Target, the urease accessory protein UreE from Alphaproteobacteria: MRVIDRILGSRLDEALAVRLHHLEHHDGVDFFTLQSADLGRRRLRATTGKGEEIALALPREQPLFDGAVLALERDYALIVRVAEQRWLRLVPQDKASAVELGYHAGNLHWRVQFEGDALLVALEAPIEDYLVRLAGLVASGRVQSSVKAPEVTSC

Starting design, an 86-residue minibinder: NLERLLERARGLSRLISLTSADMEELAIDIAETAGVDEAATQEYIDQFNEVFDLFVQARRDLKVAKREYLRAARRAGVIPKIPDNQ

Here is the predicted structure of the unmutated complex.
């Protein structure tokens, strides 16, 4: 098990970028993939994309970020990658529908963001599980639903 | 192979030490905020429970990892680099 107790830098750092580019051409780059909601975690165990067992033990002042370099060796690098998050976009048609939608999302402990008059719900399970909980609101036309395309993480 | 088994056991032992130190610090934080700032106290308790689960699992896994390493070292005729005692 590899214990990771510091971040070495960003993949965008000039010195690291040169070495990482070389490893990319030789299948030497591995990823620790996590959701954006988990970037605040300092202690966890995970298996990397290549099957390496790791444990995070980061100091408080070093939060994870997309592109963080966790390991860098001659033939191996480990980089943090934030998974593309799918969102269910819910648009209530009036204030009463908005209040009821907000209550259900809160009561069900859904992870949400606000986008204007819409509620974004993080899809952490099949979309059908979410829609069944909203069936009355969606079927009656009181809430419009759509899947928001995942944002592509820029380099 | 024997080197990979050894490295796993050493990694788990290090994780136990790090999580044990975290729990000690969090216990102090809980004691210092109890009855003064209940929201902060609850956040420290939640962090303690998360670290505790990691610590307990690492201890269970270390027992298994030590046994697997010692078995492999015996089959290979190698003198183990980890003591057989706890």
């Amino acid at each position: 098990m590899r214990v990771i107790d510091r971040i070495l830098g960003s993949r965008l750092d000039e010195a690291l970028a040169v070495r990482l580019h070389h490893l990319e051409h030789h299948d030497g780059v591995d990823f620790f993939t996590l959701q954006s909601a988990d970037l605040g975690r300092r202690r966890l165990r995970a298996t990397t994309g290549k099957g390496e067992e790791i444990a995070l033990a980061l100091p408080r002042e070093q939060p994870l970020f997309d592109g963080a370099v966790l390991a860098l060796e001659r033939d191996y690098a480990l980089i943090v990658r934030v998974a593309e998050q799918r969102w269910l976009r819910l648009v209530p048609q009036d204030k009463a529908s908005a209040v009821e939608l907000g209550y259900h999302a809160g009561n069900l402990h859904w992870r949400v963001q606000f986008e204007g008059d819409a509620l974004l719900v993080a899809l952490e399970a099949p979309i059908e599980d979410y829609l069944v909980r909203l069936a009355g609101l969606v079927a009656s036309g009181r809430v419009q639903s759509s899947v928001k395309a995942p944002e592509v993480t820029s380099c | 192979n024997l080197e990979r088994l050894l490295e796993r056991a050493r990694g788990l032992s290090r994780l136990i030490s790090l999580t044990s130190a975290d729990m000690e610090e969090l216990a102090i934080d809980i004691a210092e905020t109890a009855g003064v700032d209940e929201a902060a106290t609850q956040e420290y308790i939640d962090q303690f429970n998360e670290v505790f689960d990691l610590f307990v699992q690492a201890r269970r896994d270390l027992k298994v990892a030590k046994r697997e390493y010692l078995r492999a070292a015996r089959r290979a005729g190698v003198i183990p680099k980890i003591p057989d005692n706890q």

The site is a patch of strands and loops on UreE. It offers nonpolar surface at M1, V3 and A55, surrounded by basic R41, R43 and R45 and acidic D5, E52 and E53. The binder covers it with helices 1 and 2. All structures and shifts in binding described here come from computation, not from experiment.

## Variant 1: R8W

Binder R8, on helix 1, forms a salt bridge with target E53 while sitting near the like charge of target R45. With tryptophan here, the design is predicted to bind worse. No reliable pose emerges, but losing the charge pair plausibly outweighs any relief from repulsion.

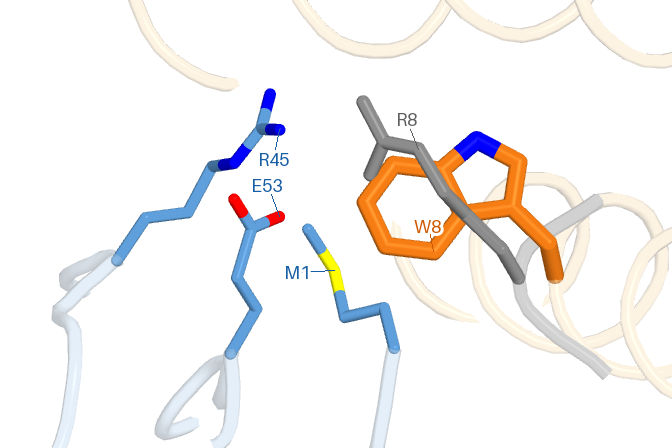
R8W beside target M1, R45 and E53, with the old side chain gray, the new one orange and target residues blue. Throughout, dashed lines are the polar contacts of just the one model drawn; a bond that most other predictions lack is treated as absent in the text.

## Variant 2: L12Y

Binder L12, a turn further along, rests against target M1. Tyrosine makes the modelled interaction much weaker. The binder cannot be placed with confidence, perhaps because the ring is too bulky for this spot.

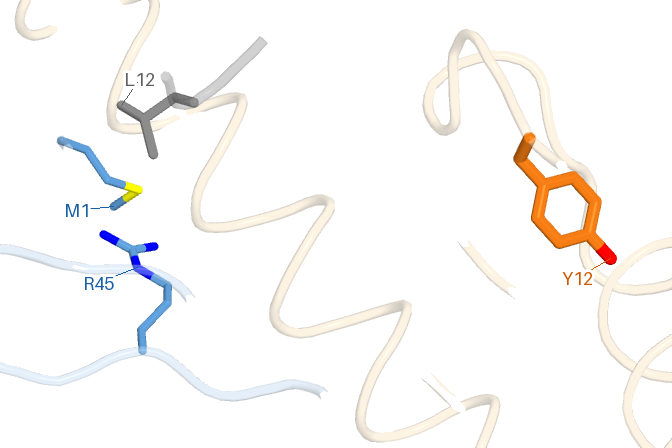
L12Y laid onto the parent's pose, with target M1 and R45.

## Variant 3: R4Q

Near the start of helix 1, binder R4 pairs with target E52. The change to glutamine leaves predicted binding about the same. Q4 makes no lasting contact, suggesting that the salt bridge is dispensable in this background. The parent sequence keeps R4.

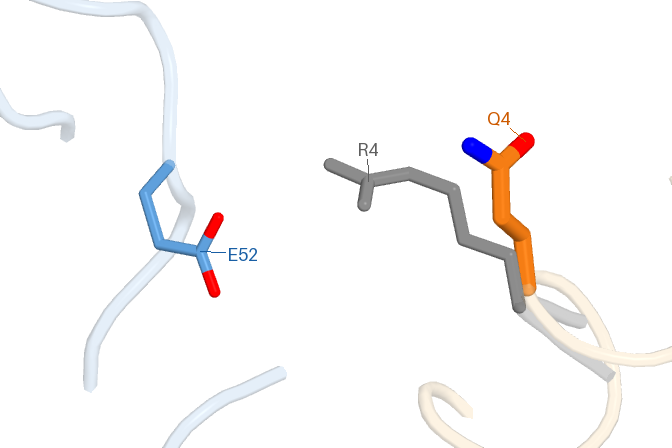
R4Q with target E52.

## Variant 4: A58S

Binder A58, on helix 2, only grazes target R45. The serine variant is a better predicted binder and becomes the parent sequence. S58 also just brushes R45, so the contacts do not explain the gain, though a hydroxyl may suit this charged neighbourhood.

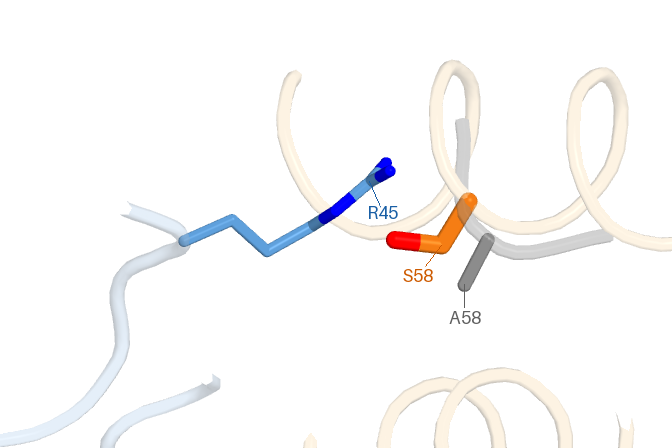
A58S with target R45.

## Variant 5: L54R

Binder L54, on helix 2, lies across the target strand at R43, L44 and R45. Arginine is expected to reduce affinity sharply. There is no dependable pose to inspect, but a positive charge between target arginines probably replaces packing with repulsion.

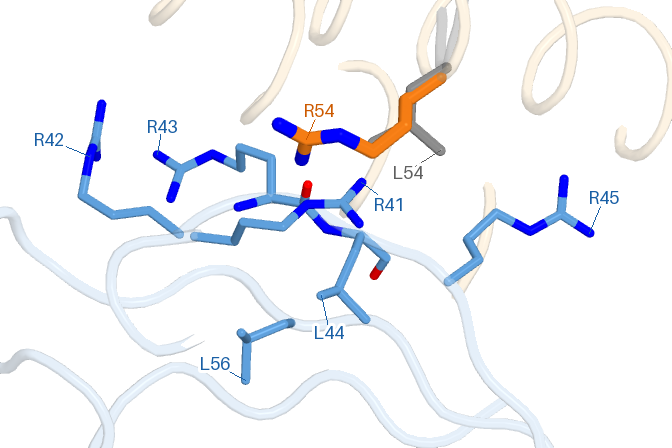
L54R laid onto the parent's pose, with target residues including R43, L44 and R45.

## Variant 6: R8S

This change shortens binder R8, the partner of target E53, to serine. The variant is predicted to bind far more weakly. S8 merely skims target M1, and binder L12 loses its packing there too. Serine seems too small to reach E53 or support the neighbouring contacts.

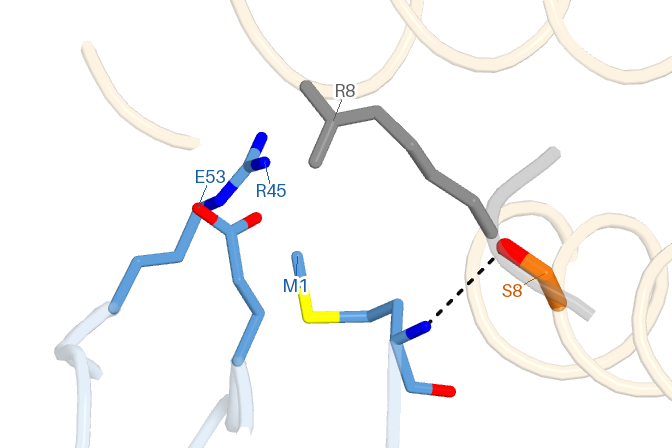
R8S with target M1, R45 and E53.

## Variant 7: L54W

Tryptophan replaces binder L54 against target R43, L44 and R45. The modelled interaction gets much weaker. No clear binding arrangement is found. Nonpolar character alone appears insufficient, and the large, rigid ring may not fit against the strand.

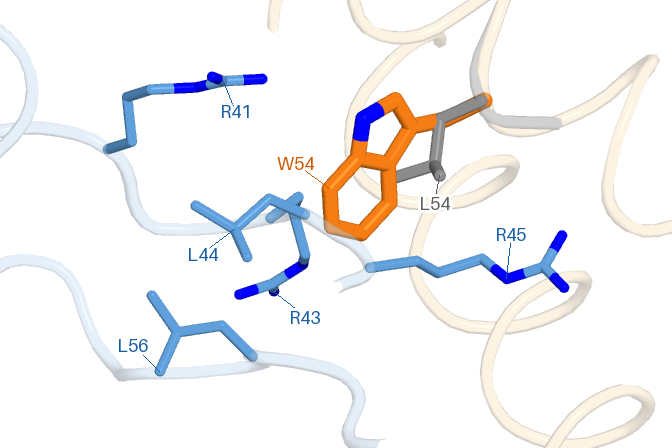
L54W laid onto the parent's pose, with target R41, R43, L44, R45 and L56.

## Variant 8: E7D

Binder E7, on helix 1, makes a backbone-to-backbone hydrogen bond with target M1. Aspartate gives a far poorer predicted binder. D7 hardly meets M1, binder R4 loses target E52, and binder L54 loses target L44. Elsewhere, binder D22 and Q47 pick up target R42, and binder D29 pairs with target R60. This suggests that the whole binder shifts to a less favorable position, although the charge is unchanged.

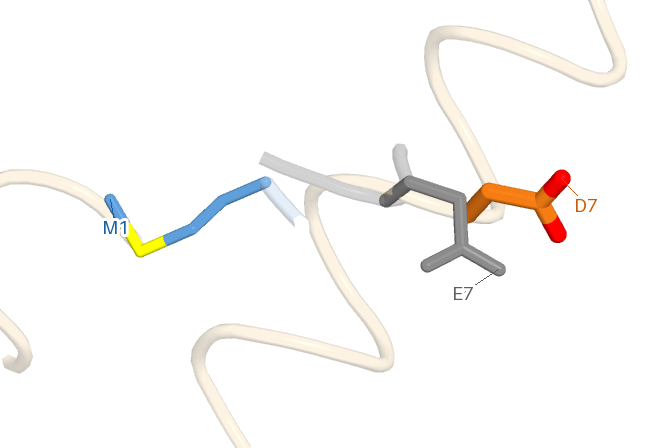
E7D with target M1.

## Variant 9: D61Y

On helix 2, binder D61 forms a salt bridge with target R45. The tyrosine variant is predicted to bind much worse. Its placement is uncertain, but a bulky neutral ring would presumably leave R45 without a compensating charge from the binder.

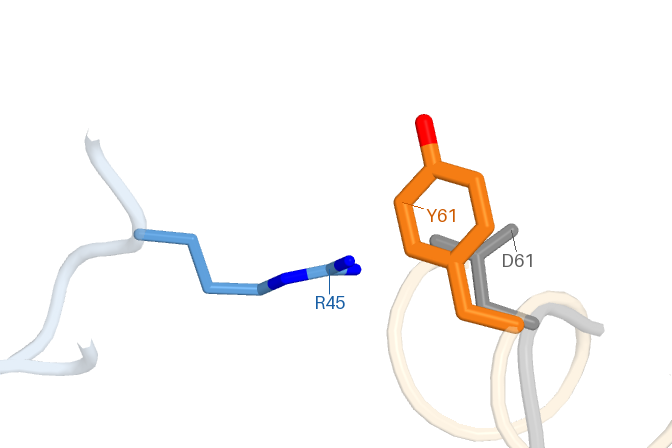
D61Y laid onto the parent's pose, with target R45.

## Variant 10: L54M

Methionine takes the place of binder L54 over target R43, L44 and R45. This is expected to reduce affinity. M54 touches the same residues, while binder S58 gains a hydrogen bond to target R45 and binder D29 a salt bridge to target R60. The contacts do not account for the loss. Leucine's compact, branched shape may simply fit better than any of these longer side chains.

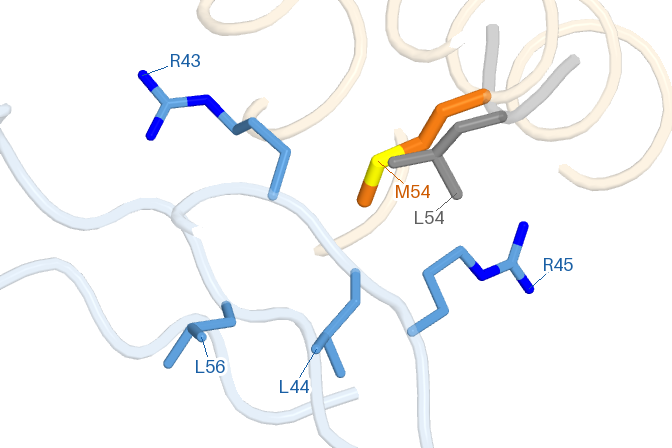
L54M with target R43, L44, R45 and L56.

## Variant 11: S20G

Binder S20 sits in helix 1 with no persistent target contact. With glycine, the modelled interaction gets weaker. G20 makes no contact either, and a new salt bridge from binder D29 to target R60 does not compensate. Glycine's flexibility may destabilize the helix.

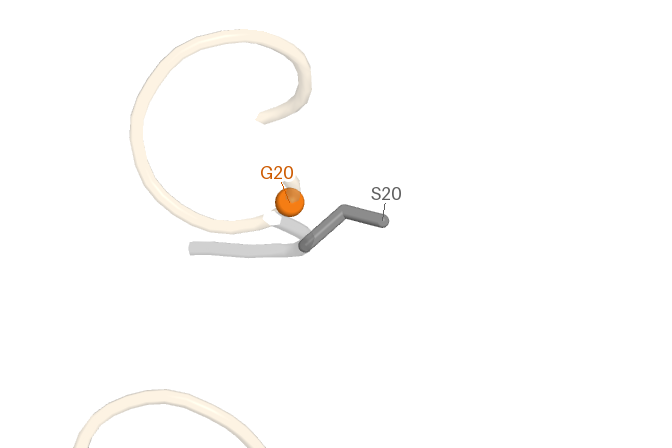
S20G, with no target residue close enough to draw.

## Variant 12: R8N

Here binder R8, near target E53 and R45, becomes asparagine. The result is a poorer predicted binder. N8 hydrogen bonds to the backbone of target M1, which apparently cannot replace the E53 salt bridge. As with tryptophan and serine, the missing positive charge is a likely cause.

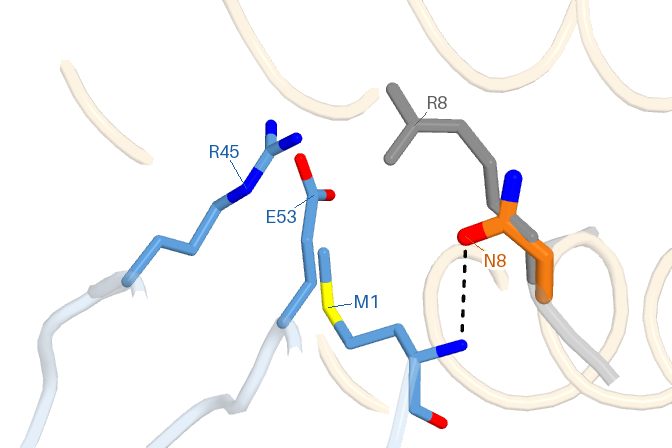
R8N with target M1, R45 and E53.

## Variant 13: R4Q

Binder R4, paired with target E52, again becomes glutamine, now in a parent sequence carrying S58. This time the variant is predicted to bind far more weakly. It has no trustworthy pose, and the contacts do not explain the contrast with variant 3. Tolerance of this change may depend on the background.

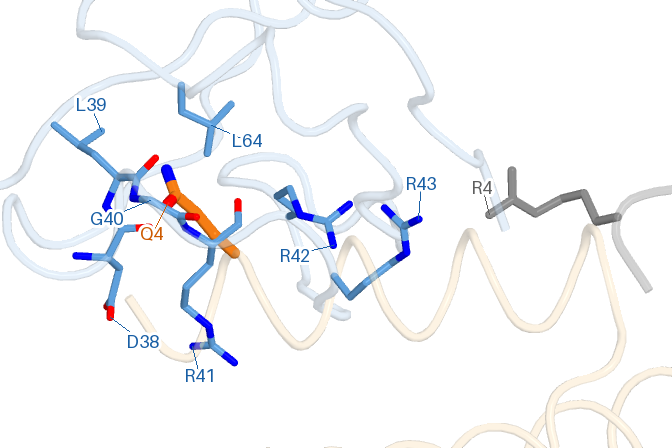
R4Q laid onto the parent's pose, with target D38 through R43 and L64.

## Variant 14: L12V

Valine replaces binder L12 against target M1. Predicted binding is much worse. No convincing pose results. Valine is shorter and less suited to helices, so together with L12Y this suggests a need for leucine's particular size and shape.

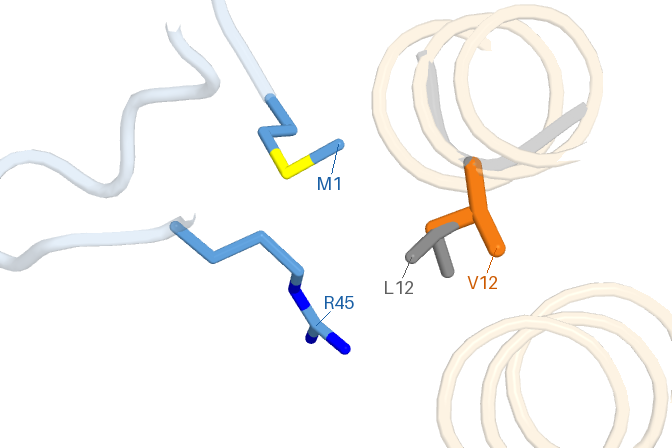
L12V laid onto the parent's pose, with target M1 and R45.

## Variant 15: Q57S

Binder Q57, on helix 2, makes only glancing contact with target R45. Serine is expected to reduce affinity greatly. S57 still grazes R45, while binder L18 gains packing against target A57 and binder D29 pairs with target R60. These contacts leave the drop unexplained, though serine's lower helix propensity could contribute.

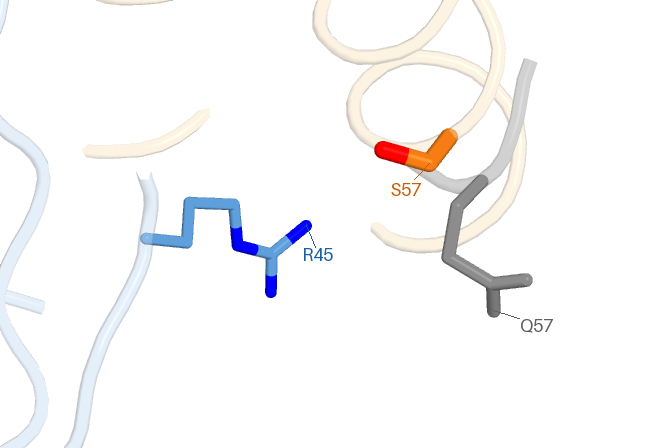
Q57S with target R45.

## Variant 16: L15Y

In the parent sequence, binder L15 on helix 1 nestles against target M1, R45 and A55. The tyrosine variant is predicted to bind far more tightly and becomes the parent sequence, retaining S58.

Y15 keeps those contacts, extends to target V3 and L56, and hydrogen bonds to the backbones of target L44 and L56. The ring probably fills space that leucine leaves open, while its hydroxyl anchors it to the strands. Binder S58 also gains a hydrogen bond to target R45, although binder D61 now lies near the like charge of target E53.

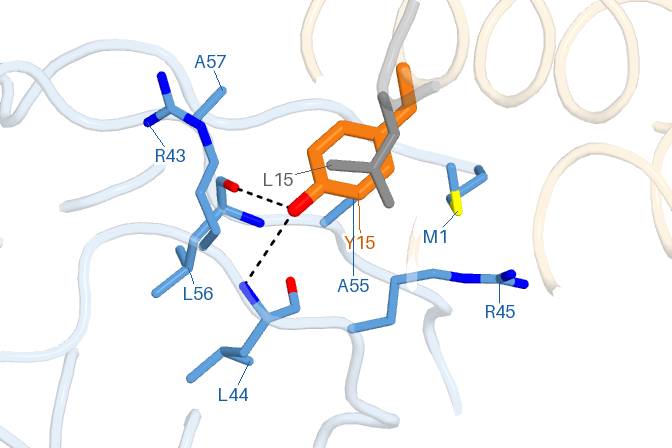
L15Y with target residues including M1, L44, R45, A55 and L56.

## Variant 17: G11F

Binder G11, a turn before Y15, lightly touches target M1 and V3. Phenylalanine makes this a much poorer predicted binder. The pose is unresolved, but glycine may allow a close approach of helix 1 that a ring would block.

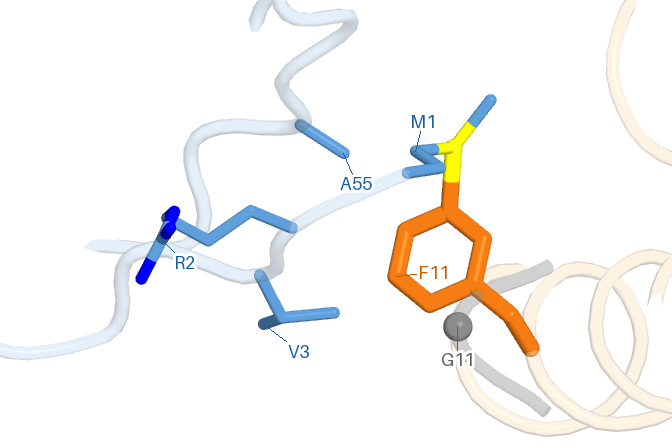
G11F with target M1, R2, V3 and A55.

## Variant 18: L5K

Binder L5, early in helix 1, has no stable contact with the target. With lysine, the modelled interaction is essentially unchanged. K5 also stays clear of the target, which probably explains the tolerance. The change is not carried forward.

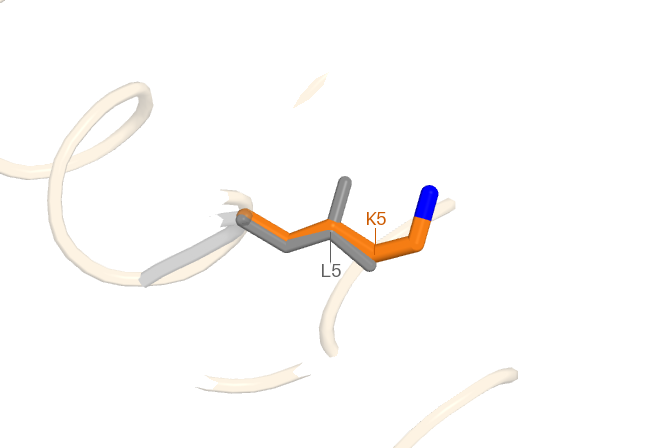
L5K, with no target residue close enough to draw.

## The resulting design and what the site favors

The best design combines A58S and L15Y and is predicted to bind far better than the start, with a confidently modelled interface.

Final sequence: NLERLLERARGLSRYISLTSADMEELAIDIAETAGVDEAATQEYIDQFNEVFDLFVQSRRDLKVAKREYLRAARRAGVIPKIPDNQ

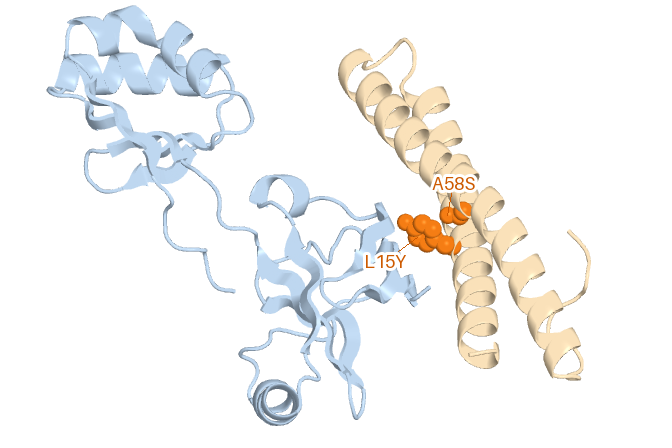
The final complex, with UreE pale blue, the binder pale orange and the side chains changed by L15Y and A58S as orange spheres.

The predictions favor a closely fitted core. At binder position 15, tyrosine combines broad packing with hydrogen bonds to the target backbone. Leucine is preferred at binder 12, against target M1, and at binder 54, against target R43 to R45. Binder 11 appears best kept small.

Around that core, they favor complementary charges: binder R8 for target E53, binder D61 for target R45 and, at least alongside S58, binder R4 for target E52. Serine at binder 58 offers R45 a hydrogen bond. Binder R14, D22 and E50 pair with target D5, R43 and R41 respectively, though no variant tests them.

The predictions argue against bulky rings at binder 11, 12, 54 and 61, positive charge at 54, neutral residues at 8 and glycine at 20. They also disfavor shortening binder E7 or Q57, so even a side chain that does little visible work at this interface is not necessarily free to change.